# Substitutions in a minibinder against a Rhizoctonia solani lectin domain

The target was the ricin B lectin domain-containing protein from Rhizoctonia solani.

Target sequence: MASLAPGQYFIRAVSQKDPGSDLFATHQGPGNQVEVAPRGAGPQVWEVTPASDQGGHNIRPIELNNLDSAYLRNMMNGTVILGDRQFLRVNAQDGYYNIWGPYRGGTYGAPDWIGVIDGKLVQRTQHDPPPSLDSYLWEFIPA

Starting binder: SIEEAVERLAKIVERKGLKKAAEKVKRDGLKDLLKVAEEAVNEHFEKFGEPDEELYKFAKKLMQ

In silico complex, binder last:
Amino acid sequence: MASLAPGQYFIRAVSQKDPGSDLFATHQGPGNQVEVAPRGAGPQVWEVTPASDQGGHNIRPIELNNLDSAYLRNMMNGTVILGDRQFLRVNAQDGYYNIWGPYRGGTYGAPDWIGVIDGKLVQRTQHDPPPSLDSYLWEFIPA
Amino acid sequence: SIEEAVERLAKIVERKGLKKAAEKVKRDGLKDLLKVAEEAVNEHFEKFGEPDEELYKFAKKLMQ
């Protein structure tokens, strides 16, 4: 699977526990934790752009793409919010994509996953895909 | 003490060449040390393409 191209996307949570689910990353405004919701339930179109010449991605809502404080980002307290720009890696995995942030930790550099628990986007550092997440893979669907 | 932690972070970010973080530690370190430490982690990752274990451990201890 090729690297994710820059563009505008819906970002669907891929749930192994609920394969019929159709839930999308949906922001709640700057500074607030991002959630998943059914298509059409809120703002769900995200602009993906190159983060730097070293690779990586910046992700922010299209309707807030003129704000420096409205980027998708991991917080070390375990929440995923709209906030200051953060270098993210969107990697092909298992026919979908993962999204890793910069807080890789521990002796072996465990990945900094964006996933879902109870309908909310959360950050977890774990060496393998963590079973405690309701989902941790994402489908990027051109908007 | 908070002052000692701020000074330690300042030395770490200066040694690692993180210019933006060094400025933020001076300006905001006493007010919001965890936020400044998190920003230093982000700057290192963006600039060098890999996490810095010393900065990450520093920031993680502040959450405890």

All structures and changes in binding described here were predicted by computation, not observed in experiments.

## 1. Y56N

Y56N, on binder helix 4, was predicted to improve binding greatly. The tyrosine had rested against target M76, Y103 and G105. Asparagine lay against Y103 and R104 and hydrogen-bonded to the target backbone at P102 and R104, while binder E38 and K60 gained bonds to the same loop. In this background, a small amide probably suited the loop's exposed backbone. The variant became the parent sequence.

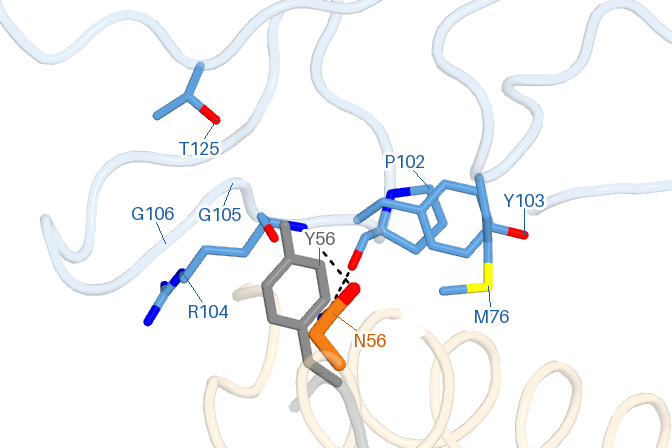
Y56N, with the old side chain in gray, the new one in orange and target residues, including P102, Y103 and R104, in blue. The close-ups each come from a single predicted structure, whose polar contacts are dashed; a bond that most other predictions lack is treated as absent in the text.

## 2. E38D and F45M

Together, E38D and F45M on helix 3 ranked far higher and were carried forward. The shorter acid kept the salt bridge to target R73 and the hydrogen bond to Y103, though it left M76. Methionine retained target F87 and P102 but gave up the ring's contacts with R89, W100 and G101. Binder K35 gained a salt bridge to target D84, while binder N42 lost hydrogen bonds. These contacts did not readily explain the gain, and neither substitution could be credited alone.

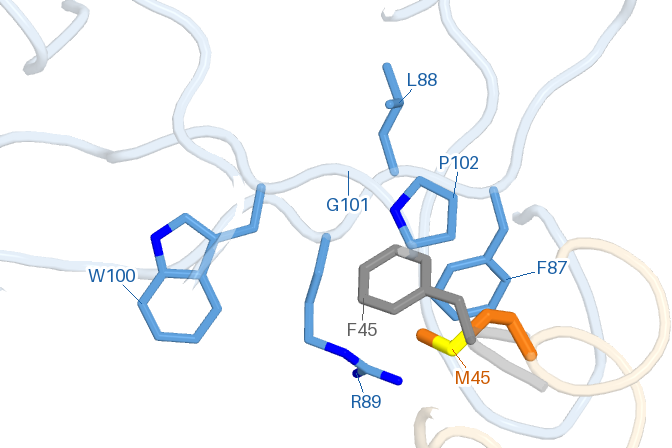
F45M beside target F87, R89, W100 and P102.

## 3. F48K and N56K

Predicted affinity was much lower with F48K and N56K, and the parent sequence stood. Binder position 48 only grazed target Q54 with either side chain. Lysine at 56 lay against target Y103 and R104 but lacked the asparagine's bond to the R104 backbone. That loss, or placing a positive charge beside an arginine, may have mattered, although F48K could also have contributed.

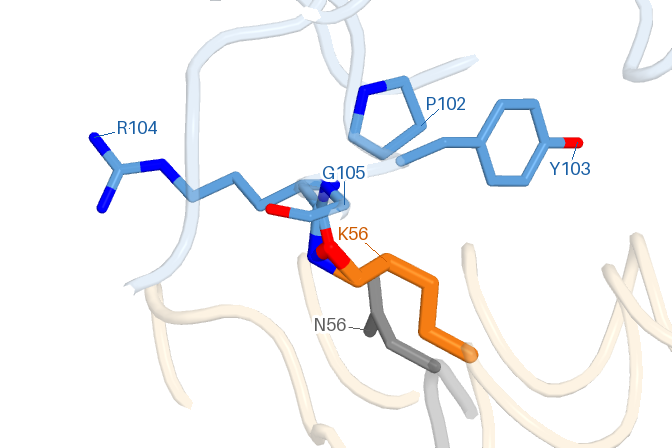
N56K with the target loop from P102 to G105.

## 4. E46Y

E46Y, on helix 3, left predicted affinity essentially unchanged and was not kept. Glutamate had formed a salt bridge with target R85. Tyrosine instead settled against target A51, R85, Q86 and F87, hydrogen-bonding to N58 and the F87 backbone. The bridge from binder K35 to target D84 also disappeared, so the broader contact may simply have offset the lost charge pairs.

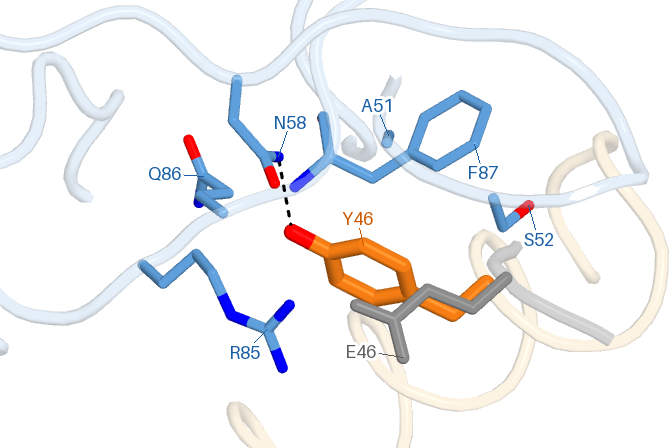
E46Y among target A51, N58, R85 and F87.

## 5. V41L and E46Y

Combining V41L with E46Y gave a better predicted binder, which became the parent sequence. The tyrosine made the same contacts as in step 4. Leucine, on the same helix, touched target Y103, where valine had touched both P102 and Y103. Binder D38 now also leaned on Y103, and binder N56 bonded to the target P102 backbone. Since E46Y alone had been neutral, leucine appeared to make the difference, by itself or with the tyrosine, perhaps by seating the Y103 loop better.

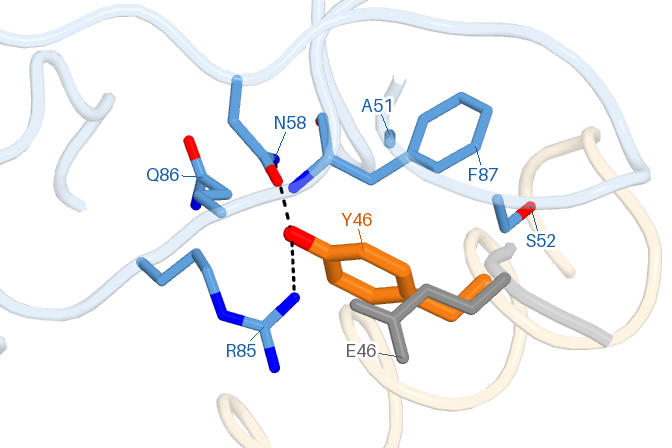
E46Y in the double substitution, with target S52, N58, Q86 and F87.

## 6. D38N

D38N was predicted to impair binding severely and was discarded. The aspartate had paired with target R73, hydrogen-bonded to Y103 and lain against M76 and Y103. The variant could not be placed reliably on the target. Because asparagine has nearly the same shape but no charge, the result suggested that the carboxylate facing R73 was important.

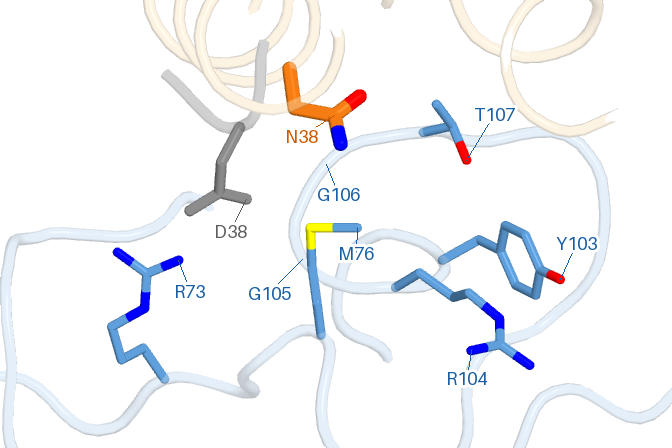
D38N with target R73, M76 and Y103.

## 7. M63L

With M63L, near the end of helix 4, the design ranked about level with the parent sequence, which was retained. Leucine rested on target M76 just as methionine had. This contact seemed to need only a hydrophobic side chain of similar size, with no special role for the sulfur.

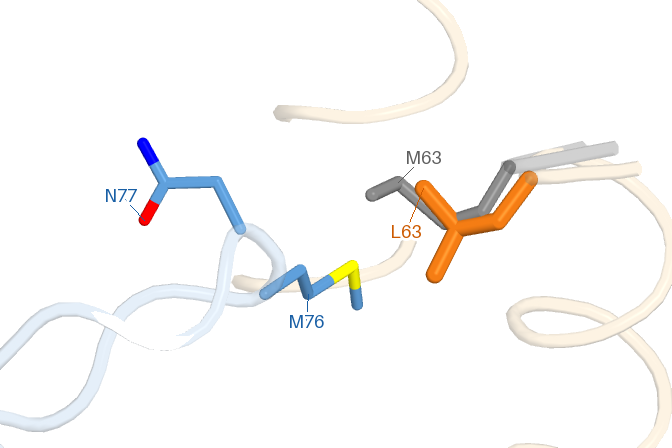
M63L next to target M76 and N77.

## 8. A37G and M45Y

The helix 3 pair A37G and M45Y was far inferior by the score and was dropped. Tyrosine kept methionine's contacts with target F87 and P102 and bonded to the P102 backbone, but lost G101. Binder N56 meanwhile lost its own bond to P102. Glycine removed a marginal contact with target M76, and binder L34 also came away from that residue. Either a helix loosened by glycine or a loop crowded by tyrosine could have been responsible.

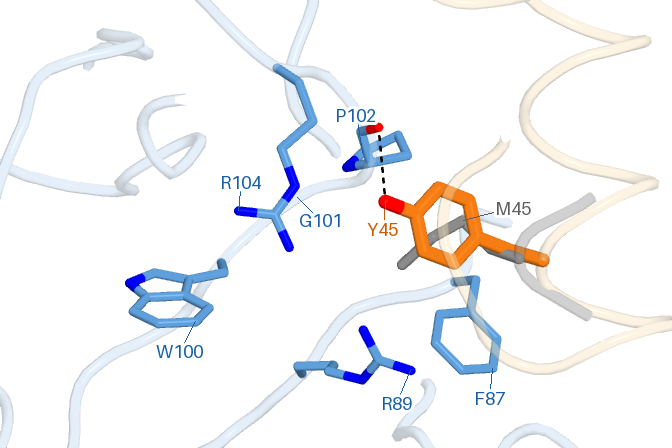
M45Y with target F87, G101 and P102.

## 9. N56Y

The reversion N56Y made little difference to predicted affinity, and asparagine stayed. Tyrosine gave up the bonds to the target backbone at P102 and R104 and lay along Y103, R104 and G105. Given the large effect in step 1, the advantage of asparagine apparently depended on the rest of the binder, where helix 3 had since changed. The contacts did not show why.

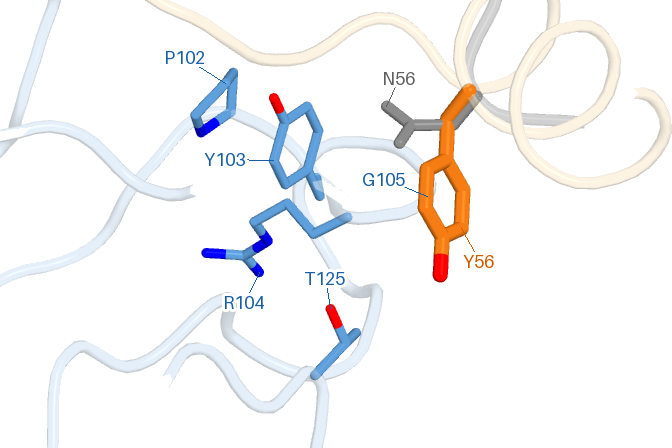
N56Y alongside target Y103, R104 and G105.

## 10. D38W

D38W ranked far below the parent sequence and was not adopted. No dependable bound arrangement emerged, so the tryptophan's contacts could not be read. As in step 6, the charge that paired with target R73 was gone, and the bulky indole may also have been hard to fit beside target M76 and Y103.

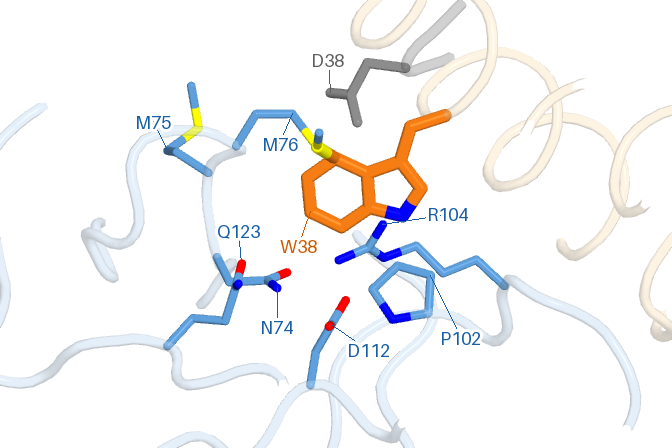
D38W with target N74, M75, M76 and R104.

## 11. Y46I and F48S

Y46I with F48S made a much poorer predicted binder, and neither was kept. Isoleucine preserved the main-chain bond to target S52 and still touched F87, but lost the tyrosine's contacts with A51, R85 and Q86 and its bonds to N58 and the F87 backbone. Binder position 48 remained at the fringe of target Q54. The shrunken footprint at 46 was a plausible cause, though serine might also have weakened the end of helix 3.

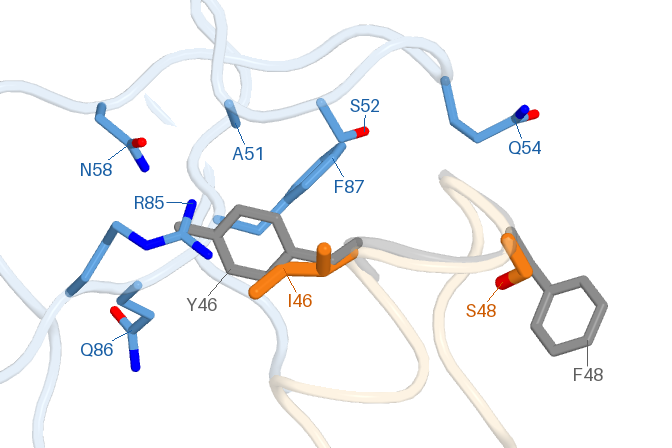
Y46I and F48S with target S52, Q54, N58 and F87.

## 12. G49V

Predicted affinity fell sharply with G49V, in the loop after helix 3, so glycine remained. Valine kept the main-chain bond to target R89 and added contacts with Q54 and F87. However, binder Y46 lost its bond to target S52, and binder N56 its bond to target P102. Glycine can adopt backbone angles that strain a branched residue, so valine probably distorted the turn.

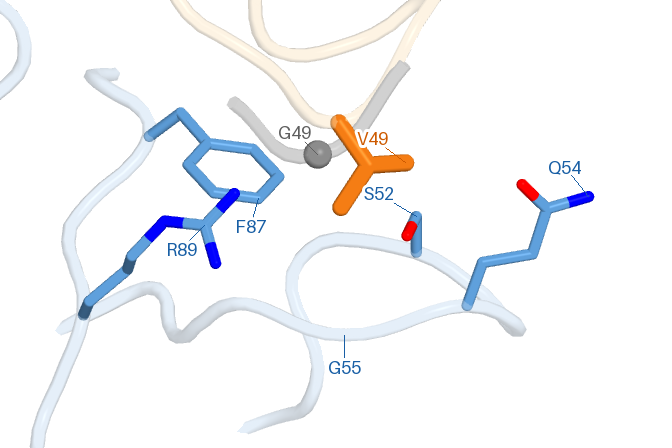
G49V near target Q54, F87 and R89.

## 13. A37F and L41D

A37F and L41D were together predicted to impair binding greatly and were set aside. Phenylalanine reached target M76 more fully than alanine had, but aspartate only skimmed P102 and Y103, where leucine had pressed on Y103. Binder D38 also lost its hold on Y103 and gained a salt bridge to target R104. An acid seemed ill suited to covering the Y103 ring, although its effect was not isolated.

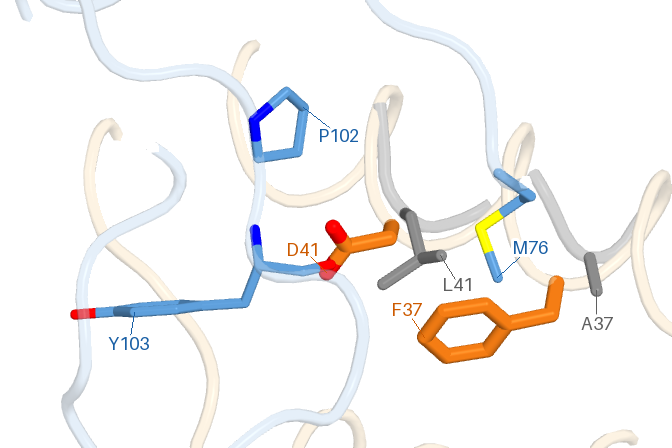
L41D and A37F with target M76, P102 and Y103.

## 14. L41E and Y46A

The variant carrying L41E and Y46A ranked much lower, leaving the parent sequence in place. Its position on the target was too uncertain to interpret. A charge had replaced the leucine against target Y103, and a methyl group had replaced the tyrosine that spanned target A51, N58 and R85 to F87. Either change might have undermined the docking of helix 3.

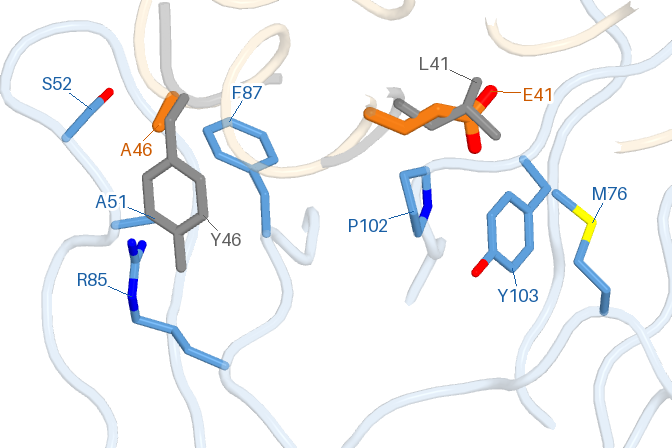
Y46A and L41E with target A51, R85, F87 and Y103.

## 15. L41F and K47Y

L41F plus K47Y was markedly inferior by the score and went no further. The prediction gave no trustworthy complex. Binder K47 had only brushed target Q54, whereas L41 had sat directly on target Y103. Suspicion therefore fell on a ring too bulky or rigid for position 41, without excluding an effect of K47Y.

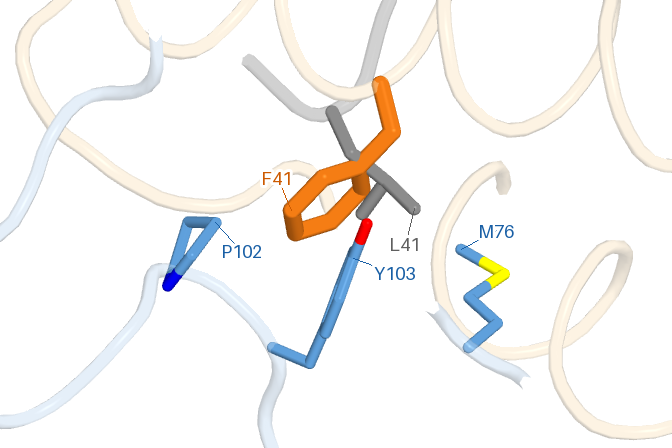
L41F with target M76, P102 and Y103.

## 16. D38E and K60R

D38E with K60R yielded a poorer predicted binder, which was not retained. Glutamate still lay against target M76 and Y103 and bonded to the M76 backbone, but lost the R73 salt bridge and the Y103 hydrogen bond. Arginine on helix 4 rested on target G105, which lysine had scarcely reached. Glutamate had paired with R73 in an earlier parent sequence, so any penalty for its length probably depended on its surroundings, and K60R may have shared the cost.

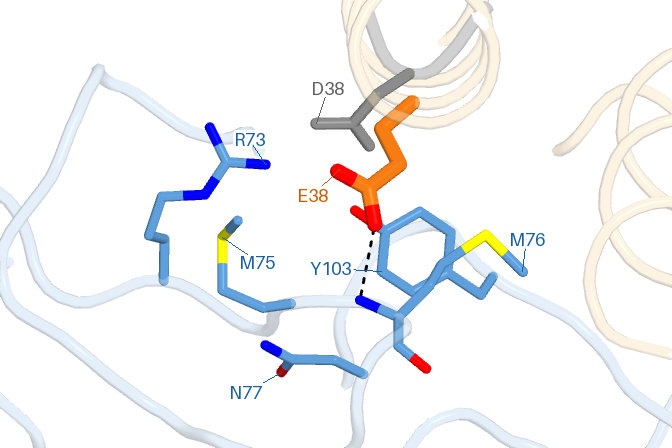
D38E beside target R73, M76 and Y103.

## 17. N42L and Y46K

Predicted affinity was far lower after N42L and Y46K, and both were rejected. No reliable binding mode was found. Binder N42 had hydrogen-bonded to the target backbone at R85 and F87, which a leucine side chain cannot do. Lysine at 46 removed the aromatic ring and would have brought a positive charge near target R85. Both substitutions plausibly weakened the hold on the same loop.

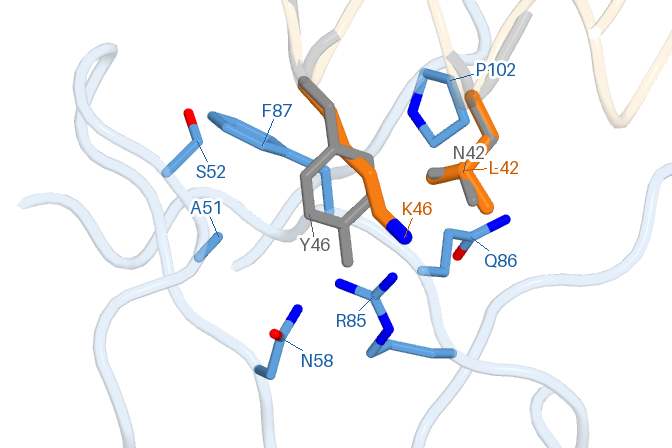
Y46K and N42L laid onto the parent sequence's pose, with target N58, R85, Q86 and F87.

## What the predictions favored

The best design came from step 5. It carried E38D, V41L, F45M, E46Y and Y56N, ranked far above the start and had a confidently predicted interface.

Final binder: SIEEAVERLAKIVERKGLKKAAEKVKRDGLKDLLKVADEALNEHMYKFGEPDEELNKFAKKLMQ

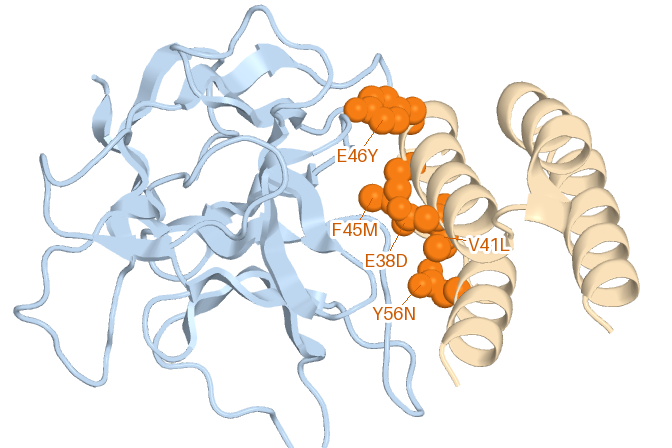
The final complex, with the target in pale blue, the binder in pale orange and side chains that differ from the start as orange spheres.

Helix 3 carried most of the interface. The predictions favored an acid at binder position 38, with aspartate engaging target R73 and Y103, and an aliphatic leucine at 41 against Y103. Asparagine at 42 and tyrosine at 46 supplied hydrogen bonds to the target's R85 to F87 backbone, and methionine at 45 bridged target F87 and P102, although their individual advantages were not established.

Beyond that helix, the predictions favored glycine at 49, next to target R89. Position 56 accepted either asparagine or tyrosine against the target's Y103 loop in the final background. Nonpolar binder residues L34, A59 and M63 covered target M76, with leucine serving about equally at 63.

The clearest things to avoid were removing the charge at 38 and putting a branched residue at 49. Paired substitutions also argued, less directly, against acids or an aromatic ring at 41, leucine at 42, tyrosine at 45, small, aliphatic or basic residues at 46, and lysine at 56.